# Mutations in an antibody Fv against crustacean hyperglycemic hormone B

The target is crustacean hyperglycemic hormone B from Cherax destructor: QVFDQACKGVYDRAIFKKLDRVCDDCYNLYRKPYVATSCRQNCYSNLVFRQCLDDLLLVDVVDEYVSGVQIV

The starting antibody Fv: VH: QVQLQESGAGLVKPSETLSLTCGVAGGSISDYVWSWIRQPPGKGLEWIGEIDQDGDTFYNPSLKSRVTISVDTSKSQFSLKLSSVTAADTAVYYCARREEDEETPGGLDYWGQGTLVTVSS VL: DIQMTQSPSILSASVGDRVTITCRASQSILKFLAWYQQKPGKAPTLVIYDITTLQSGVPSRFSGTESGTEFTLTISSLQPDDFATYYCQQSLKHPWTFGQGTKLEIK

The two are predicted to dock like this:
């Protein structure tokens, strides 16, 4: 369940598994159902996902995650 | 519909344990997040902690090792214990419910009436 | 901890006035903001959750808005029943924190 219908044409499963893992870890951090759902919206291109990256101390790799989604 | 009622001793001696119970009427205890909040006389609100639907507890770090929150589903109650109290723990104590879901963060929609607990020798 | 800073601490106003209470979060709290009303000797009651959503039974003269990490509670035409202390609260990151309160008094 790493892909979303809104992400039509995206094929890199390895990238989506990483993005999905960020949202799982963020849920474990906040334990908020809203965070889990919103983190995945719009192909992970949303403020909740960015907040999750910051809070999980993944800021220095954020370009890798964003570039992977945009290329696909 | 849903009603919350705090109960417990209103006077506690220093160094002893403050113990309160919140009775829940008119609703299920299993599907919600249950919180304790306190308010020293004339002061603002302080979140003490909560217990979620999975039974996991989260406590304010300022109170961390002194707080225990638990639930008794058979009695539709949840409780607060605060150990080693001092005069600084004198406050009105509230229990409250929070409903949350995947689309709404929500707020504390039902509160008990509050009970004053005084710590005095 | 996320600090919630309210202003003003005390607000004097007359019936019919439009009043605005501000709450600033020390960091992003997404939409995890609520407002509570508390009258003397009573428990707080929920007014607004998720920044802008009115709790059931709350009059439409209450509204909430945001700009970045600043959040505003507005009462468009103050009524006698609205004189109370108001608290904002964030519920994104533990520990959940309240603003220090704004006492709304009759002028």
């Amino acid at each position: 369940q790493v892909f979303d219908q809104a992400c039509k044409g995206v094929y890199d499963r390895a990238i989506f598994k990483k993005l999905d893992r960020v949202c799982d870890d963020c849920y474990n951090l906040y334990r908020k159902p809203y965070v889990a759902t919103s983190c995945r919206q719009n192909c992970y291109s949303n403020l909740v996902f960015r907040q999750c990256l910051d809070d999980l101390l993944l800021v220095d790799v954020v370009d890798e995650y964003v570039s992977g989604v945009q290329i696909v | 519909q849903v009603q919350l009622q705090e109960s417990g001793a209103g006077l506690v001696k220093p160094s002893e344990t403050l113990s309160l119970t919140c009775g829940v009427a008119g609703g299920s205890i299993s599907d919600y997040v249950w919180s304790w909040i306190r308010q020293p006389p004339g002061k603002g609100l302080e979140w003490i902690g909560e217990i979620d639907q999975d039974g996991d507890t989260f406590y304010n770090p300022s109170l961390k090792s002194r707080v225990t929150i638990s639930v008794d589903t058979s009695k539709s109650q949840f409780s607060l214990k605060l150990s080693s109290v001092t005069a600084a723990d004198t406050a009105v104590y509230y229990c409250a419910r929070r409903e949350e879901d995947e689309e709404t963060p929500g707020g504390l929609d039902y509160w008990g009436q509050g009970t004053l607990v005084t710590v005095s020798s | 901890d996320i600090q919630m800073t309210q202003s003003p601490s005390i607000l004097s106003a007359s019936v019919g006035d439009r009043v605005t209470i501000t709450c600033r979060a020390s960091q992003s709290i997404l939409k995890f903001l609520a407002w509570y009303q508390q009258k003397p000797g009573k428990a707080p009651t929920l007014v607004i959750y998720d920044i802008t959503t009115l709790q059931s039974g709350v009059p439409s003269r209450f509204s909430g808005t945001e700009s970045g990490t600043e959040f505003t509670l507005t009462i468009s035409s103050l009524q006698p029943d609205d004189f109370a202390t108001y608290y904002c609260q964030q519920s994104l990151k533990h520990p959940w924190t309240f603003g220090q309160g704004t006492k709304l008094e009759i002028k």

The site of interest on the target runs from Tyr30 to Thr37, where helical Tyr30, Pro33, Tyr34, Val35 and Thr37 flank a short, positively charged loop made of Arg31 and Lys32. A further helical stretch adds Leu47, Val48, Gln51 and Asp55. Residues are numbered sequentially along each chain, not by an antibody numbering scheme.

All structures and binding outcomes here come from computation, not measurement. Each mutant is made from the best design so far, called the reference, and compared with it. The starting Fv is the first reference, and the model cannot place it reliably on the target.

## Heavy-chain E100F

Heavy-chain E100F, in CDR-H3, comes out behind in the prediction. It replaces a flexible, negatively charged glutamate with a bulky hydrophobic ring. Giving up an acid could be costly against a site with a basic loop, but neither complex is placed well enough to confirm that. Heavy-chain Glu100 stays.

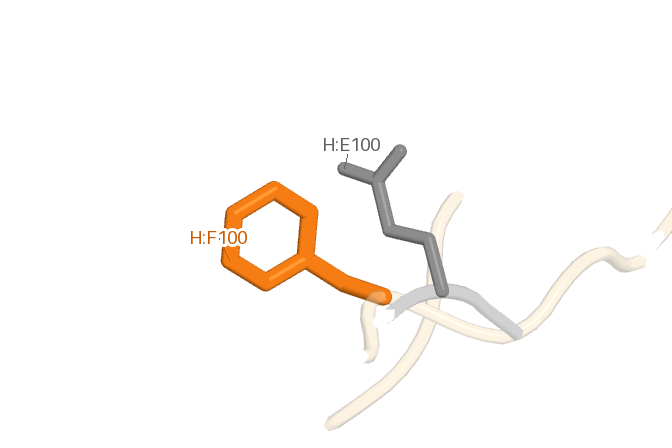
Heavy-chain E100F is shown with the old binder laid onto the new pose, the old side chain gray and the new one orange; target residues are blue in close-ups, but none is near enough to draw here. Throughout, dashed lines are the polar contacts of just the one model drawn; only those that persist from model to model count as bonds in the text.

## Light-chain K31N

Light-chain K31N, in CDR-L1, is expected to hurt. Asparagine keeps the position polar but has neither the reach nor the positive charge of lysine. The binding geometry is uncertain before and after, so no contact explains the loss, and the reference is unchanged.

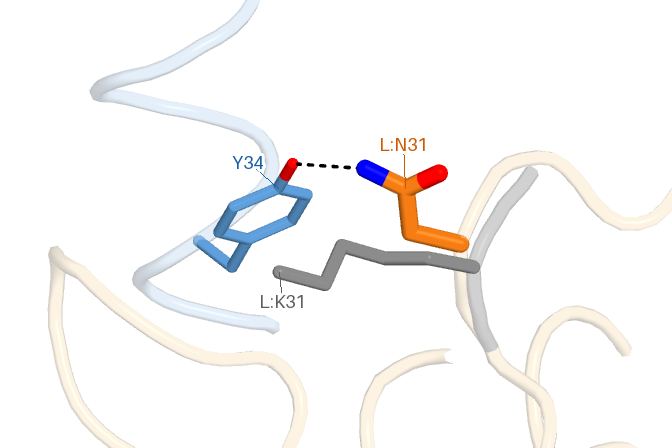
Light-chain K31N is shown with target Tyr34.

## Heavy-chain F58Y

Heavy-chain F58Y, in CDR-H2, is predicted to be harmless, ranking about level with the reference. Tyrosine keeps the aromatic ring and adds only a hydroxyl, which may be why so little changes. The Fv still has no settled position on the target, and the mutation is not carried forward.

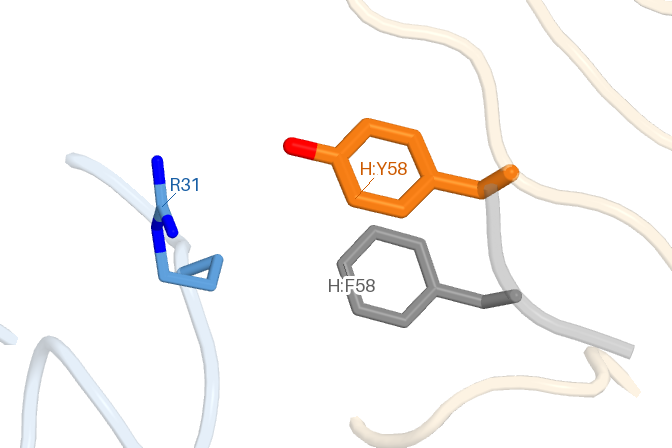
Heavy-chain F58Y is shown with target Arg31.

## Light-chain L30H

Light-chain L30H ranks worse. This CDR-L1 position goes from a branched hydrocarbon to a flat, more polar imidazole. A preference for a hydrophobic side chain is a reasonable guess, though neither model offers dependable contacts to check it against. The leucine is retained.

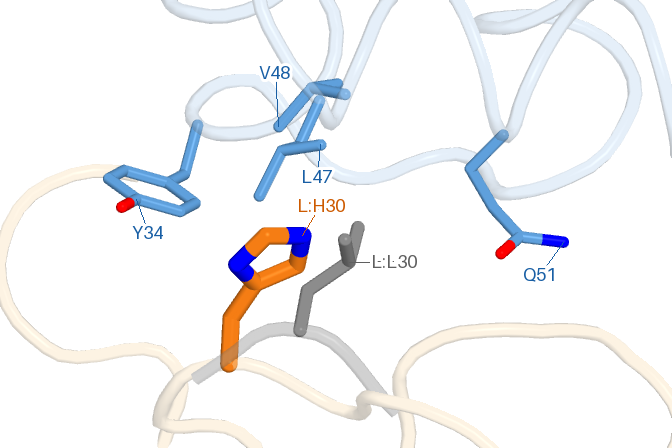
Light-chain L30H appears with target Tyr34, Leu47, Val48 and Gln51.

## Light-chain S91Y

Light-chain S91Y, in CDR-L3, leaves the prediction essentially unchanged. Tyrosine is much larger than serine, yet the added bulk neither improves the ranking nor resolves how the Fv sits. That is weak evidence about the room available at an interface, and the reference keeps its serine.

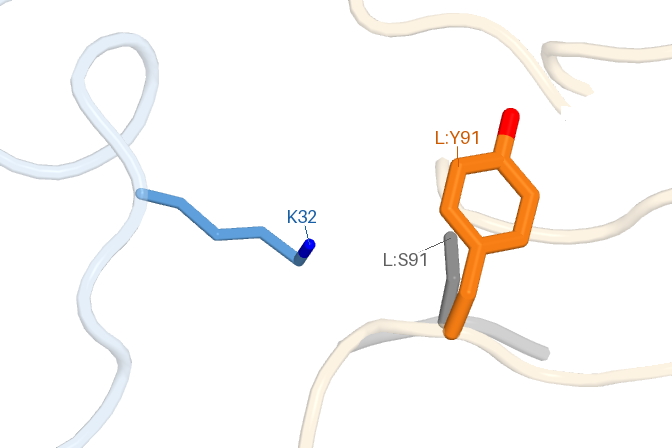
Light-chain S91Y is drawn with target Lys32.

## Light-chain K93F

Light-chain K93F is a predicted loss. It removes a long, positively charged side chain from CDR-L3 and installs a rigid ring that cannot form a salt bridge. With both placements in doubt, this comparison cannot separate the missing charge from the new shape. The mutation is dropped.

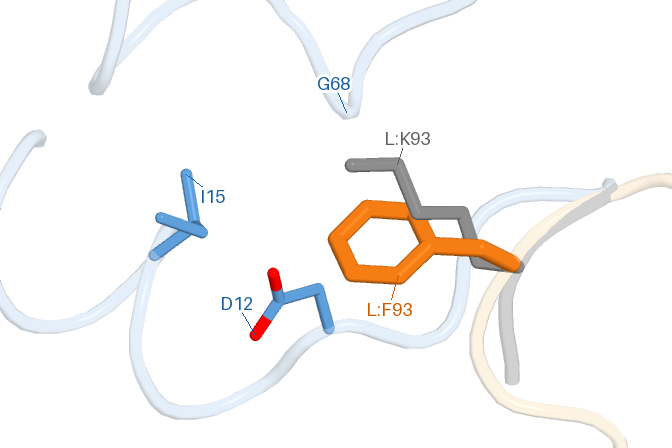
Light-chain K93F is shown with target Asp12, Ile15 and Gly68, with the old binder laid onto the new pose.

## Heavy-chain T104R

Heavy-chain T104R is predicted to be harmful. A small, branched residue in CDR-H3 becomes a long cation. This offsets some of the loop's negative charge, which might suit a basic site poorly, but there is no trustworthy geometry to support the idea. The starting Fv remains the reference.

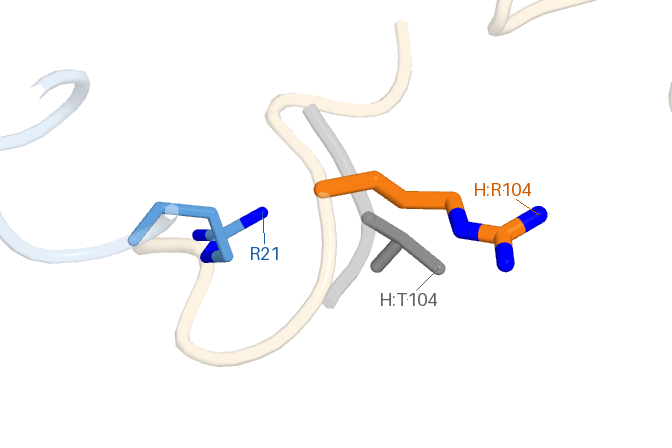
Heavy-chain T104R is shown with target Arg21, with the old binder superimposed on the new pose.

## Light-chain H94R

Light-chain H94R, in CDR-L3, comes out ahead in the prediction. With histidine, the complex has no reliable arrangement. With arginine it does, and light-chain Arg94 forms a hydrogen bond to the backbone of target Tyr30.

Arginine reaches farther than histidine, and its guanidinium group is a good donor to backbone carbonyls. A backbone partner also has less freedom to move than most side chains, so this bond plausibly helps fix the Fv's orientation. The H94R mutant becomes the reference.

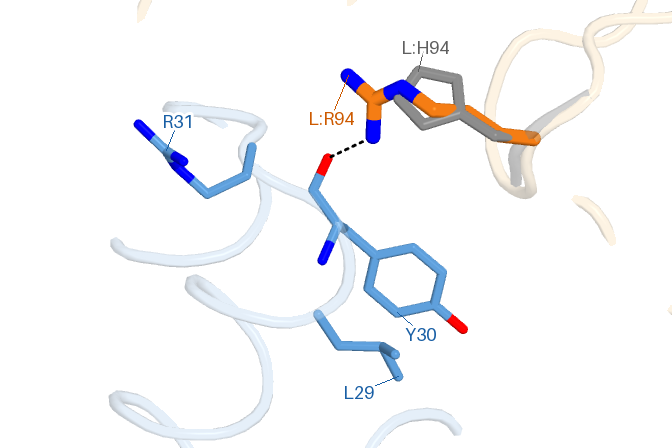
Light-chain H94R is shown with target Leu29, Tyr30 and Arg31.

## Light-chain L92I

Light-chain L92I ranks worse than the new reference. The leucine, in CDR-L3, rests against target Tyr30, whereas the isoleucine mutant can no longer be placed with confidence. The two residues have the same size and similar hydrophobicity, but isoleucine branches next to the backbone. The fit therefore seems to depend on shape, and light-chain Leu92 stays.

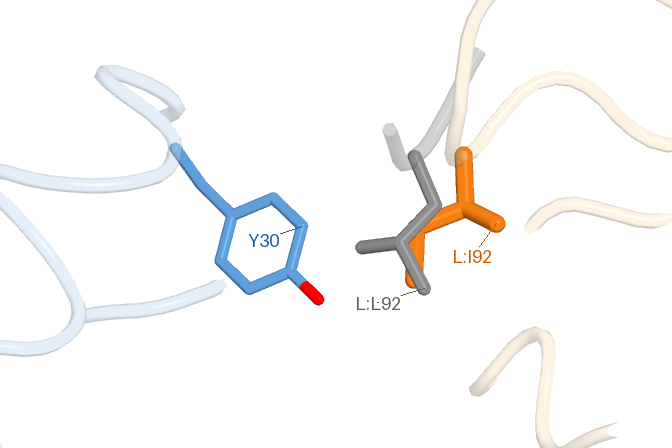
Light-chain L92I is drawn with target Tyr30.

## Light-chain K93Y

Light-chain K93Y is expected to hurt. In the reference, this lysine lies against target Tyr30 and forms a salt bridge with target Asp55. With tyrosine, the arrangement of the complex becomes uncertain.

Lysine suits this spot because it combines a hydrocarbon stem, useful beside a ring, with a charged tip for the acid. Phenylalanine and tyrosine have both lost here, on different backgrounds, which suggests that aromatic surface cannot replace that combination. The lysine is kept.

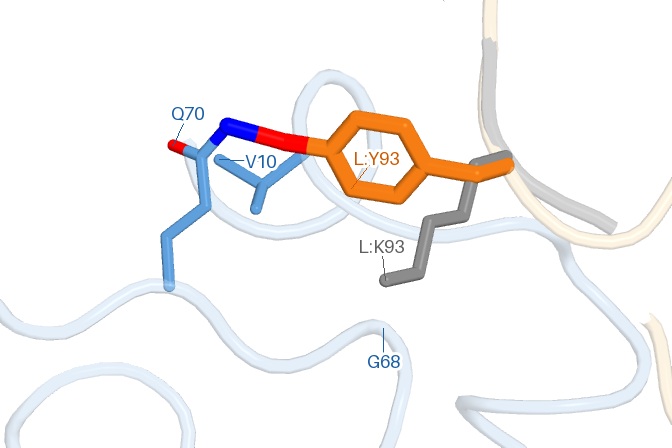
Light-chain K93Y appears with target Val10, Gly68 and Gln70, with the old binder laid onto the new pose.

## Light-chain L92M

Light-chain L92M comes out behind in the prediction. Leucine's contact with target Tyr30 again gives way to a poorly defined complex. Methionine is hydrophobic but longer, unbranched and more flexible. Taken with the isoleucine result, this implies that hydrophobicity alone is insufficient and that leucine's branched tip fits better. The reference still carries only light-chain H94R.

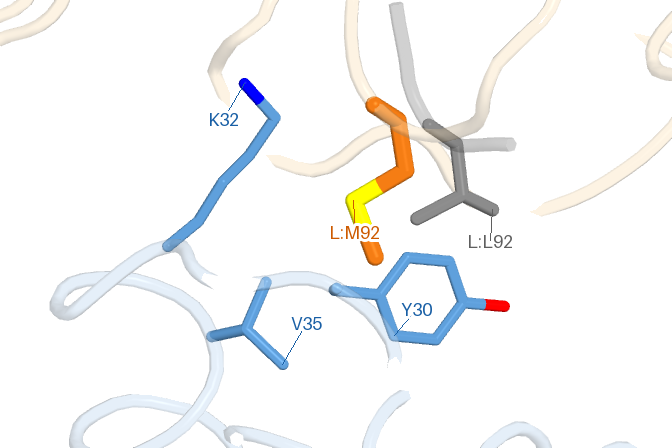
Light-chain L92M is shown with target Tyr30, Lys32 and Val35.

## Heavy-chain D101S

Heavy-chain D101S, in CDR-H3, is a predicted gain. Aspartate and serine both make a hydrogen bond from their main chain to that of target Tyr34, so the contacts do not explain the difference.

One possibility concerns charge. The aspartate sits between heavy-chain Glu100 and Glu102 and has no salt bridge to the target. A small neutral residue may ease repulsion within the loop, or cost less to strip of water, while preserving the backbone bond. The mutation joins light-chain H94R in the reference.

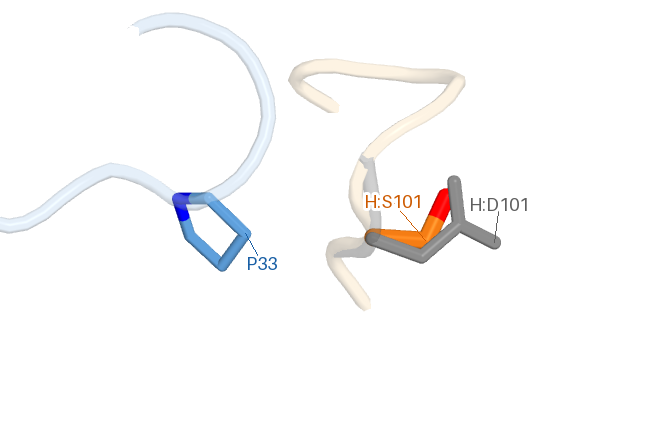
Heavy-chain D101S is drawn with target Pro33.

## Light-chain S28Y

Light-chain S28Y, in CDR-L1, brings a large predicted loss. The serine forms a hydrogen bond to target Gln51, while the tyrosine mutant has no dependable placement. Both residues carry a hydroxyl, but tyrosine holds it much farther out on a rigid ring. It probably cannot reproduce the short-range bond and may crowd the target helix. Light-chain Ser28 stays.

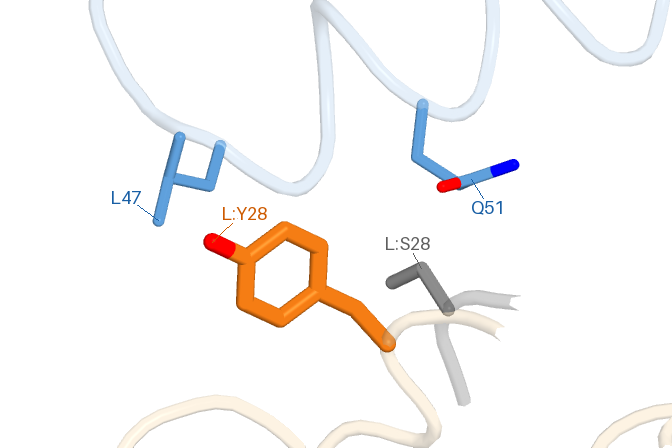
Light-chain S28Y is shown with target Leu47 and Gln51.

## Light-chain W96Y

Light-chain W96Y, in CDR-L3, is predicted to be helpful. Tryptophan lies against target Lys32, and tyrosine keeps that contact while adding a hydrogen bond to the same residue. A phenol ring can support the lysine's hydrocarbon stem, and its oxygen can accept a hydrogen bond, which the indole nitrogen cannot. That is a likely source of the gain.

The mutant also brings light-chain Arg94 close to target Lys32. Both are positive, but any repulsion is apparently outweighed, and the mutation is carried forward.

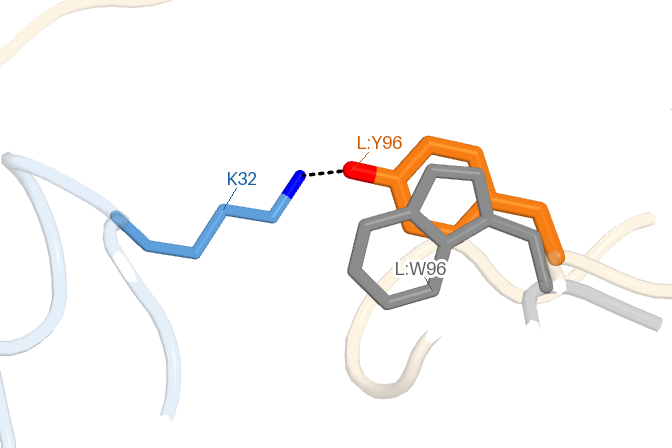
Light-chain W96Y is drawn with target Lys32.

## Heavy-chain D101S with light-chain H94R/W96Y

The best design in the series combines these mutations and ranks far better than the starting Fv: VH: QVQLQESGAGLVKPSETLSLTCGVAGGSISDYVWSWIRQPPGKGLEWIGEIDQDGDTFYNPSLKSRVTISVDTSKSQFSLKLSSVTAADTAVYYCARREESEETPGGLDYWGQGTLVTVSS VL: DIQMTQSPSILSASVGDRVTITCRASQSILKFLAWYQQKPGKAPTLVIYDITTLQSGVPSRFSGTESGTEFTLTISSLQPDDFATYYCQQSLKRPYTFGQGTKLEIK

Its modelled interface is only moderately confident, so the individual contacts are best treated as hypotheses.

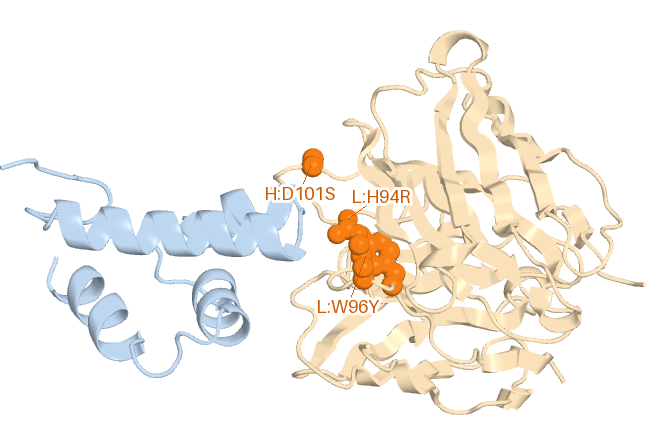
The whole final complex is shown with the target pale blue, the binder pale orange and the side chains that differ from the start as orange spheres.

## What this target wants from a binder

The predictions favor acids and aromatic rings around the target's basic loop. Target Arg31 pairs with heavy-chain Asp56 and leans on heavy-chain Phe58. Target Lys32 forms a salt bridge with heavy-chain Glu100, touches light-chain Phe32 and Tyr96, and makes hydrogen bonds to that tyrosine and the backbone of light-chain Ser91. Heavy-chain Arg98 and light-chain Arg94 already lie near this lysine, so more positive charge there looks risky.

Around target Tyr30, the preferred light-chain residues are Leu92 for shape, Lys93 for packing and its salt bridge to target Asp55, and Arg94 for reaching the backbone. Along the other helical stretch, the models favor a small polar light-chain Ser28 beside target Gln51 and a hydrophobic light-chain Leu30 against target Val48 and Gln51.

CDR-H3 covers target Pro33 and Thr37 with heavy-chain Glu102, and target Tyr34 with heavy-chain Pro105. At heavy-chain position 101, where the bond runs through the backbone, neutral serine is preferred to aspartate.

The predictions argue against trading salt-bridging or small hydrogen-bonding residues for large rings, and against treating similar hydrophobic residues as interchangeable. They also disfavor light-chain K31N and heavy-chain T104R, for reasons the contacts leave open.